Interviewer: The target is a bacterial BFN domain-containing protein: MKREVVEVMGSKKDNESKKEPEVKSNKIKMVVATVIVDSITQSPAVILKEENGNRFLPIWIGINEANAIMMELENIKFERPLTHDLIKNIFSTLGIKLKKIEVSDLKHSTYYATMYVELNGKEYQIDSRPSDAIAIALRLGSEIYVDELVFDKTRSSDFLKGIPTAIAEQKGEALLEIISEEDFGKMKM

The starting nanobody, numbered sequentially, is: QVQLQESGGGLVQPGGSLRLSCSASGSVGIILVMGWYRQALGKQRELVANIDIIGTAVYIDSVKGRFTISRDNAKNMVYLQMNSLKPEDTAVYFCNAEDVPGRFSTDVYDYWGQGTQVTVSS

Predicted starting complex, target first:
């Protein structure tokens, strides 16, 4: 049995705590591509995209967090800070640096995030919903990473049926098997 | 269950144009990629073009500059504008969609339409 669940659980407090050994996996830098509404459930999802690749990861989120992400993407400012603006202000005022966030999969296909923060030379890991971590990372200009293993879980679908043989050898998520050469050409421009 | 319905096929002379349309209906989640494939008589199905959720398109070399794929995410529609058609473009054209059905699934489900015939002949 893999041990990944144990290593990604729990938030670190302001204590100097010993870290569990981490599962070594590649971390993929992602950007927020858009927020879209699922037509069936009417629930919003944030769409993450590989910064230097062609893989997408949809994460269904709450409406309040979707609005927070959209406001930052659209550069919409209110006179009073909303919740995620307040959190940004707390970090800035107290000198807390958000070094990065990492999104991981947990048992039962639930995504969660770890916020990697630094204060007074000490590092902390804070457990967060991906939606909140993304909203805060956008406001602070911090990098967003996804554990590459998240993409491996979608390989069990029948998406390869009907795909031309030349494309069937793609690595990673099934979501990327069709958008290879032209996508990279256009993105590099 | 997602259902794909193509339209817009037909008979056209070389150098002509056709516009294919495909609608996705049913229990649509988030369609990350929509595309067009074609199958000529006696040949295997091949990719023609696909387009991702943010509008980035991929084409096979033989159609670049002649075909344009586009999508309307709000209507779950994909289109293929086919210009400067050649006899070798004659095939059944199939719509494809890769759908992620819900918030607790990372599985991608692949859906296909029934196809629409495109015939280019003088």
């Amino acid at each position: 049995m893999k041990r990944e669940v144990v290593e990604v659980m729990g938030s670190k407090k302001d204590n100097e705590s010993k870290k569990e050994p981490e599962v070594k996996s590649n971390k993929i830098k992602m950007v927020v591509a858009t927020v879209i509404v699922d037509s069936i459930t009417q629930s919003p999802a944030v769409i993450l995209k590989e910064e230097n690749g062609n893989r997408f990861l949809p994460i269904w989120i709450g409406i309040n967090e979707a609005n927070a992400i959209m406001m930052e993407l659209e550069n919409i400012k209110f006179e009073r800070p909303l919740t995620h603006d307040l959190i940004k202000n707390i970090f800035s005022t107290l000198g807390i640096k958000l070094k990065k966030i990492e999104v991981s999969d947990l048992k039962h296909s639930t995504y969660y995030a770890t916020m990697y923060v630094e204060l007074n030379g000490k590092e902390y890991q804070i457990d967060s919903r991906p939606s909140d971590a993304i909203a805060i990372a956008l406001r602070l200009g911090s990098e967003i990473y996804v554990d590459e293993l998240v993409f491996d879980k979608t390989r069990s679908s029948d998406f390869l049926k009907g795909i031309p043989t030349a494309i069937a050898e793609q690595k990673g998520e099934a979501l990327l098997e069709i958008i290879s050469e032209e996508d990279f050409g256009k993105m590099k421009m | 269950q997602v259902q794909l319905q193509e339209s817009g096929g037909g008979l056209v002379q070389p150098g002509g144009s056709l516009r294919l349309s495909c609608s996705a209906s049913g229990s649509v989640g988030i369609i990350l990629v929509m595309g067009w494939y074609r199958q000529a008589l006696g040949k295997q199905r091949e990719l023609v073009a696909n387009i991702d959720i943010i509008g980035t398109a991929v084409y096979i070399d033989s159609v670049k500059g002649r075909f344009t794929i586009s999508r309307d995410n709000a209507k779950n529609m994909v289109y293929l504008q086919m210009n400067s058609l050649k006899p070798e473009d004659t095939a059944v054209y199939f719509c494809n969609a890769e759908d992620v059905p819900g918030r607790f699934s990372t599985d991608v489900y692949d859906y296909w339409g029934q196809g629409t015939q495109v015939t280019v002949s003088s």

Designer: All structures and binding outcomes here are computed predictions, not measurements.

Interviewer: The first step is D107G/V108Y in CDR3, where D107 grazes target K153 and T154, and V108 grazes target S157. What happens to predicted binding?

Designer: Essentially nothing, so the starting design remains the reference. The pose shifts and Y108 hydrogen-bonds to target R155, without evident net benefit.

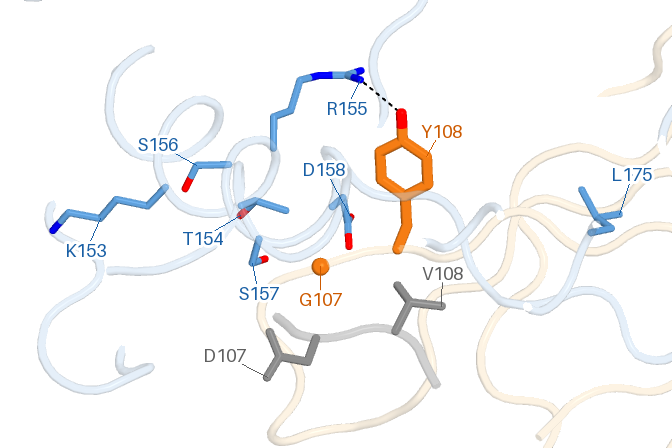
D107G/V108Y near target T154 and R155, with old side chains gray, new ones orange and target residues blue. Here and below, any dashes link polar atoms that lie close in one sampled model; the text goes by what most predictions agree on, which may be fewer bonds.

Interviewer: CDR1's L32 rests against target P58, while CDR2's N50 has no steady partner. Would you expect L32K/N50Y/D107Y to loosen the hold?

Designer: Yes, greatly, and no reliable pose emerges. Burying lysine's charge in a hydrophobic contact may contribute.

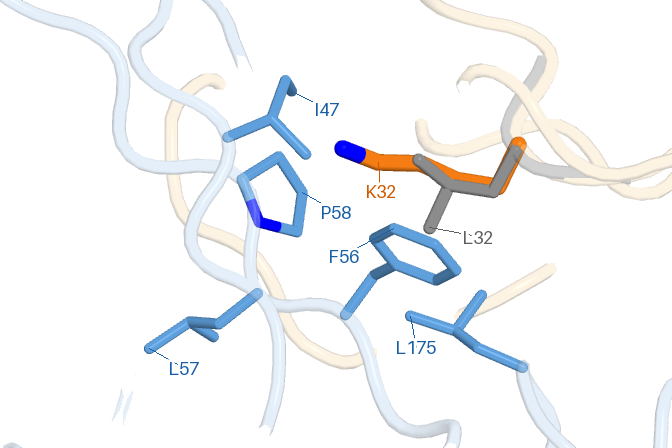
L32K near target F56 and P58.

Interviewer: In CDR3, G102 brushes target W60 and R103 lies against it. Is G102F/R103K predicted to bind more tightly than the reference?

Designer: No, less tightly, with its placement uncertain. The loop may need glycine's flexibility, or lysine may cover the tryptophan less well.

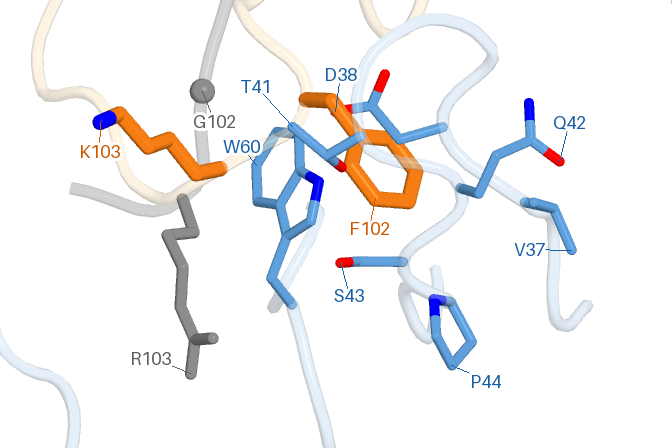
G102F/R103K near target T41 and W60.

Interviewer: CDR1's S27 skims target I40, and CDR3's E98 has no stable contact. How does S27W/E98M affect predicted binding?

Designer: It impairs it. No convincing pose forms, and those sparse contacts don't explain why.

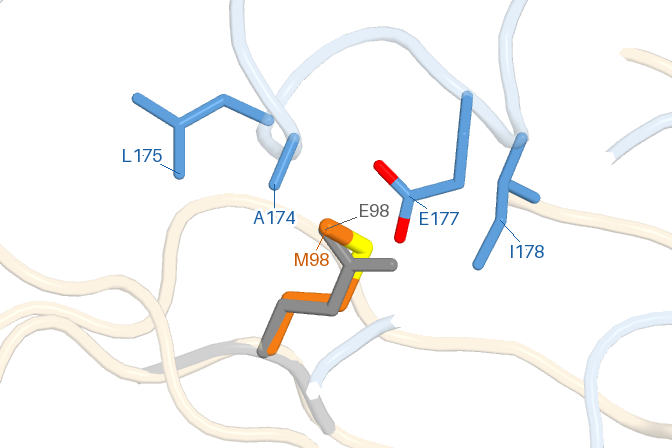
E98M near target L175 and I178.

Interviewer: CDR3's T106 sits against target Y111, with V108 just reaching target S157. Would you expect T106P/V108H to loosen the hold?

Designer: No, the modelled hold tightens, making this the reference. In a shifted pose, H108 meets target T154, P106 lightly touches target Y111, and binder I54 trades target K49 for A33 and T34. Proline may stiffen the loop, though neither change is isolated.

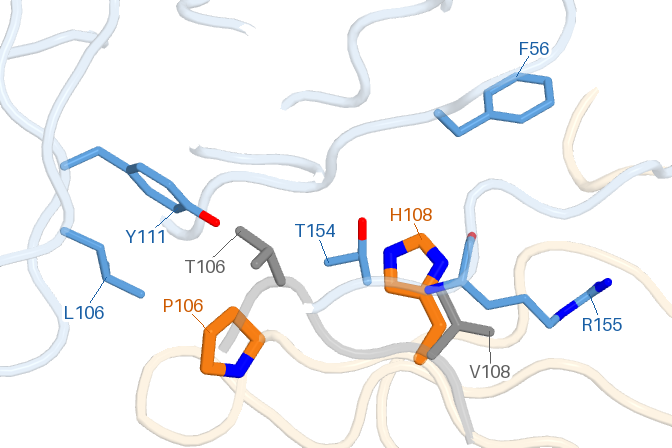
T106P/V108H near target Y111 and T154.

Interviewer: I54F/H108D alters those new contacts with target A33, T34 and T154. Is it predicted to bind more tightly?

Designer: No, far less tightly, without a dependable pose. Phenylalanine may crowd the target strand, or aspartate may lose histidine's packing.

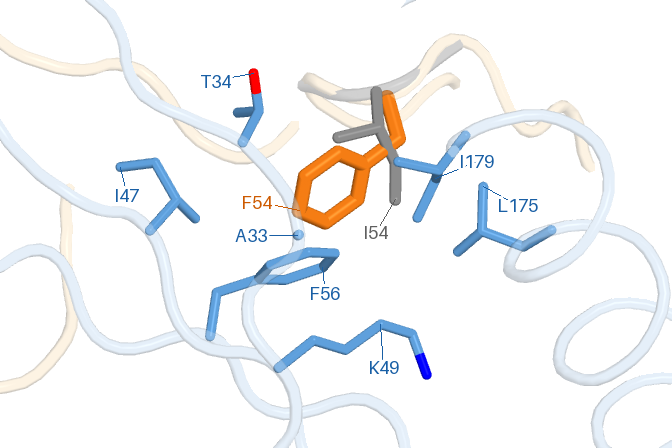
I54F near target A33 and T34.

Interviewer: CDR3's F104 only brushes target S109. Briefly, F104E and predicted binding?

Designer: It falls sharply, and the binder's position becomes unclear. So slight a contact doesn't explain the loss.

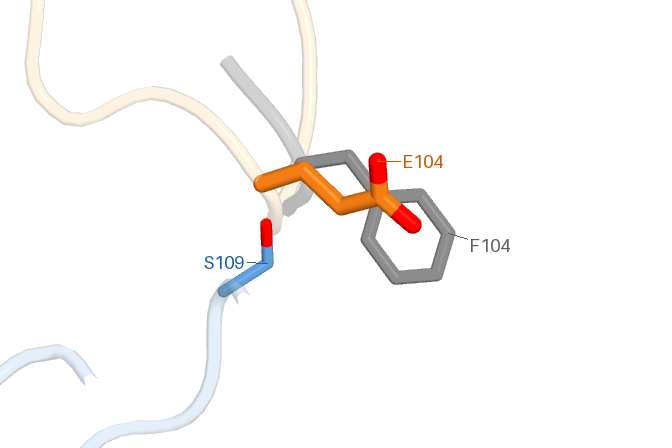
F104E near target S109.

Interviewer: In CDR2, D52 leans on target F56, and V58 on target I163. Would you expect D52W/V58F to loosen the hold?

Designer: Yes, severely, leaving no trustworthy pose. The aromatic rings may be too large for these sites.

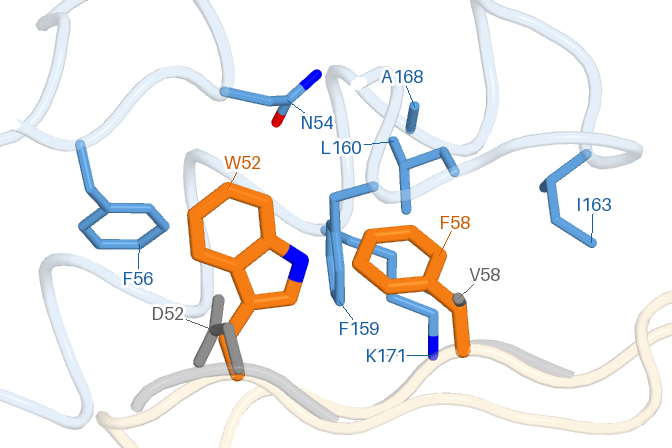
D52W/V58F near target F56 and I163.

Interviewer: V28I/V58N/E98L alters that I163 contact too, plus V28's light touch on target D38 and I40 and E98's on target S157. Is predicted binding tighter?

Designer: No, far weaker, with the pose unresolved. Polar asparagine may be a poor partner for the target's isoleucine.

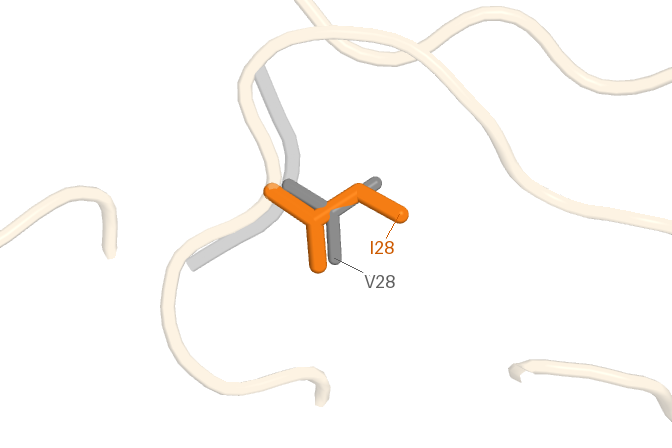
V28I, with no target residue close enough to draw.

Interviewer: N50R/D52E replaces CDR2's unengaged N50 and the aspartate against target F56. The effect on predicted binding?

Designer: It suffers badly, and no clear pose remains. Longer charged side chains may fit poorly beside that ring.

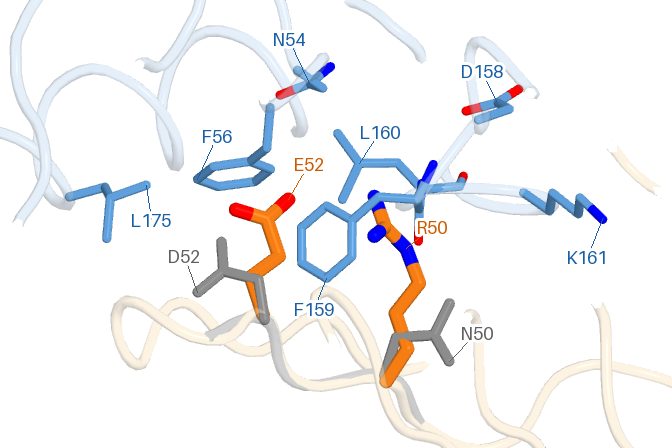
N50R/D52E near target F56 and F159.

Interviewer: CDR1's G29 grazes target D38, while CDR2's I53 contacts target I36, I47 and, like D52, F56. Would you expect G29A/D52E/I53V to loosen the hold?

Designer: Yes, greatly, with placement again uncertain. CDR2 may need an exact fit, although losing glycine could also matter.

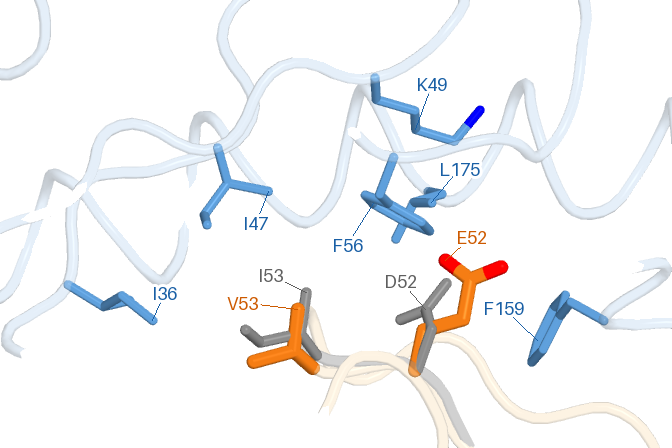
D52E/I53V near target I36, I47 and F56.

Interviewer: CDR3's D99 has no steady target partner. Is D99A predicted to bind more tightly than the reference?

Designer: Yes, and it is carried forward. A99 has no partner either, but the pose shifts: G29 gains a backbone hydrogen bond to target S39, while I54 leaves target T34. The benefit seems indirect, perhaps through loop shape or charge.

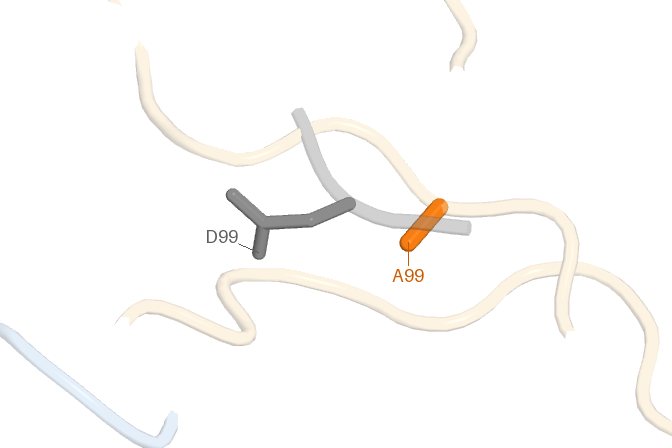
D99A, with no target residue close enough to draw.

Interviewer: In CDR3, D107 skims target K153, T154 and R155, and Y109 skims target S156. What does D107L/Y109H do to predicted binding?

Designer: It improves it, giving a new reference. L107 settles against target T154, H109 stays in light contact, and the shifted pose loses G29's hydrogen bond. Leucine may suit threonine's methyl group, though the changes aren't separated.

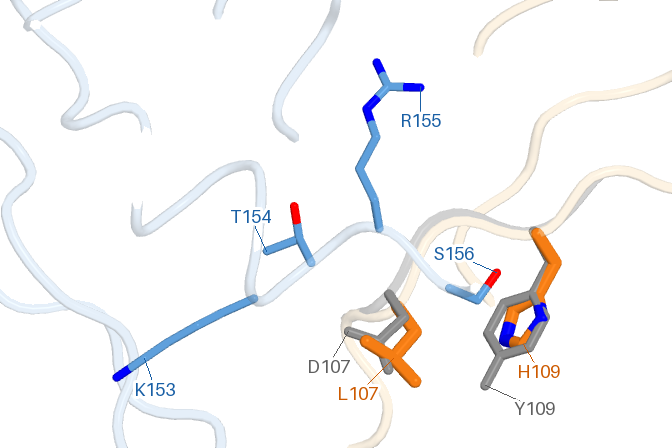
D107L/Y109H near target T154 and S156.

Interviewer: Binder V28 grazes target I40, P101 has no steady contact, and F104 makes a backbone hydrogen bond to target S109. Would you expect V28N/P101V/F104Y to loosen the hold?

Designer: Yes, greatly. The pose moves, N28 brushes target D38 and T41, and Y104 rests against target S109 without that bond. Losing the bond or proline's rigidity could be responsible.

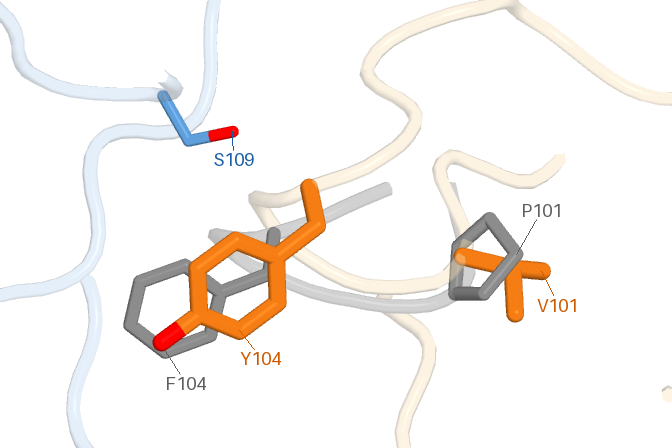
P101V/F104Y with target S109.

Interviewer: In CDR1, G29 brushes target D38 and I40, and L32 nestles among target I47, F56 and P58. Is G29F/L32W predicted to bind more tightly?

Designer: No, far less tightly, with no credible pose. Tryptophan may overfill leucine's space, or phenylalanine may distort the loop.

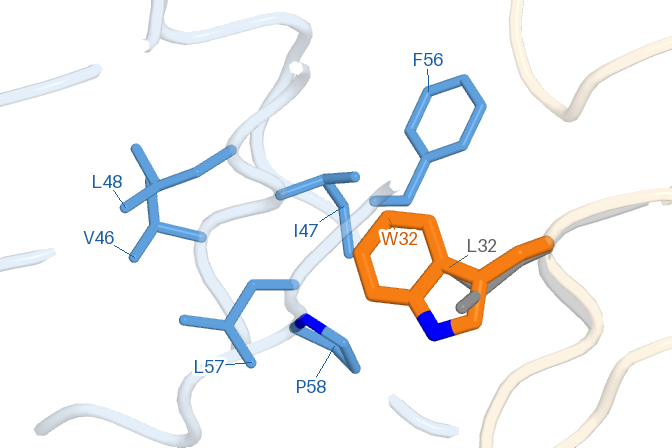
L32W near target I47, F56 and P58.

Interviewer: CDR1's G26 lacks a steady partner, R103 lies on target W60, and F104 bonds to target S109. Briefly, G26V/R103P/F104E and predicted binding?

Designer: It improves greatly, and this becomes the reference. V26 grazes target S39 and I40, P103 fits against target T41 and W60, and E104 keeps the backbone bond. Binder H109 also gains a hydrogen bond to target S156. Proline may preshape the loop, but no change is isolated. F104E alone is strongly unfavorable in the earlier design, so its effect seems to depend on its surroundings.

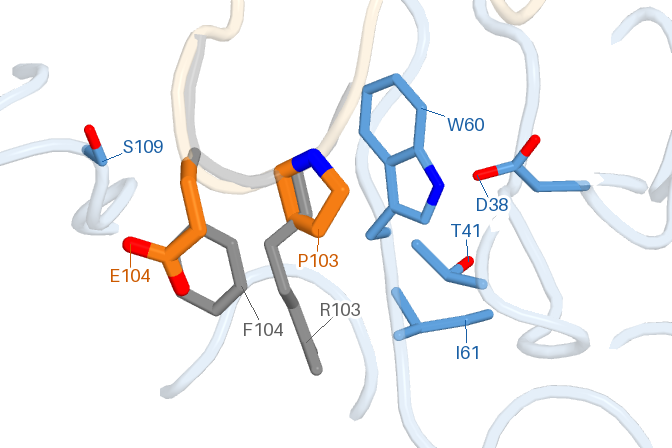
R103P/F104E near target T41, W60 and S109.

Interviewer: Binder D52 meets target F56, I53 meets target I47 and F56, and V100 meets target P58 and W60. Would you expect D52H/I53F/V100A to loosen the hold?

Designer: Yes, drastically, and the binder can't be placed reliably. The rings may crowd CDR2, while alanine may leave a gap.

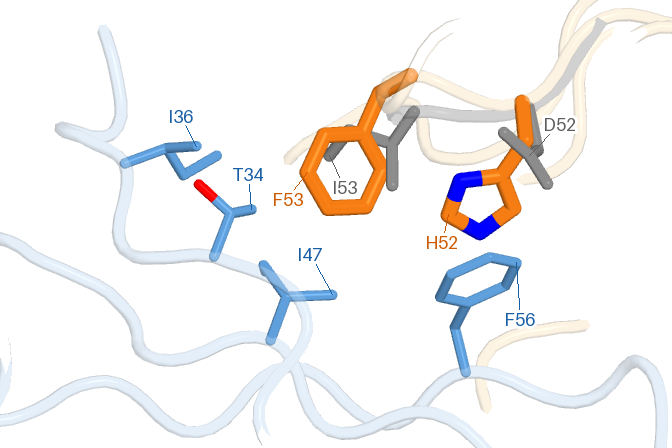
D52H/I53F near target I47 and F56.

Interviewer: Which design is best overall?

Designer: The one carrying G26V/D99A/R103P/F104E/T106P/D107L/V108H/Y109H, predicted to bind far better than the start: QVQLQESGGGLVQPGGSLRLSCSASVSVGIILVMGWYRQALGKQRELVANIDIIGTAVYIDSVKGRFTISRDNAKNMVYLQMNSLKPEDTAVYFCNAEAVPGPESPLHHDYWGQGTQVTVSS

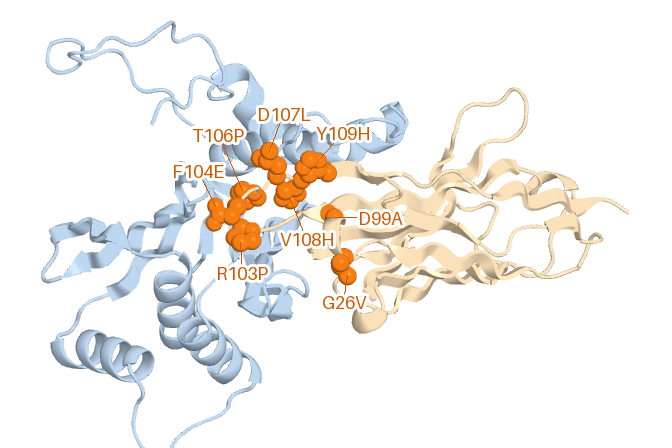
The final complex, target pale blue and binder pale orange, with side chains that differ from the start as orange spheres.

Interviewer: What does this target want from a binder?

Designer: The predictions favor medium-sized aliphatic side chains over its strands. Binder I30, L32, I53 and V100 cover target I36, I47, F56, P58 and W60, while I54 meets target A33 and T34. Compact D52 also lies against target F56.

In CDR3, they favor prolines at 103 and 106, against target W60 and Y111 respectively, and a backbone hydrogen bond from 104 to target S109. Leucine at 107 and histidines at 108 and 109 suit target T154 and S156, with the histidines adding hydrogen bonds. Binder E98 forms a salt bridge with target K171, and hydrophobic framework residues Y37, L47 and W112 cover target I163, P164 and I167.

They disfavor charge or bulk at binder position 32, larger residues at 52 to 54, and replacing V58 or V100, although each of these warnings comes from changes made in combination.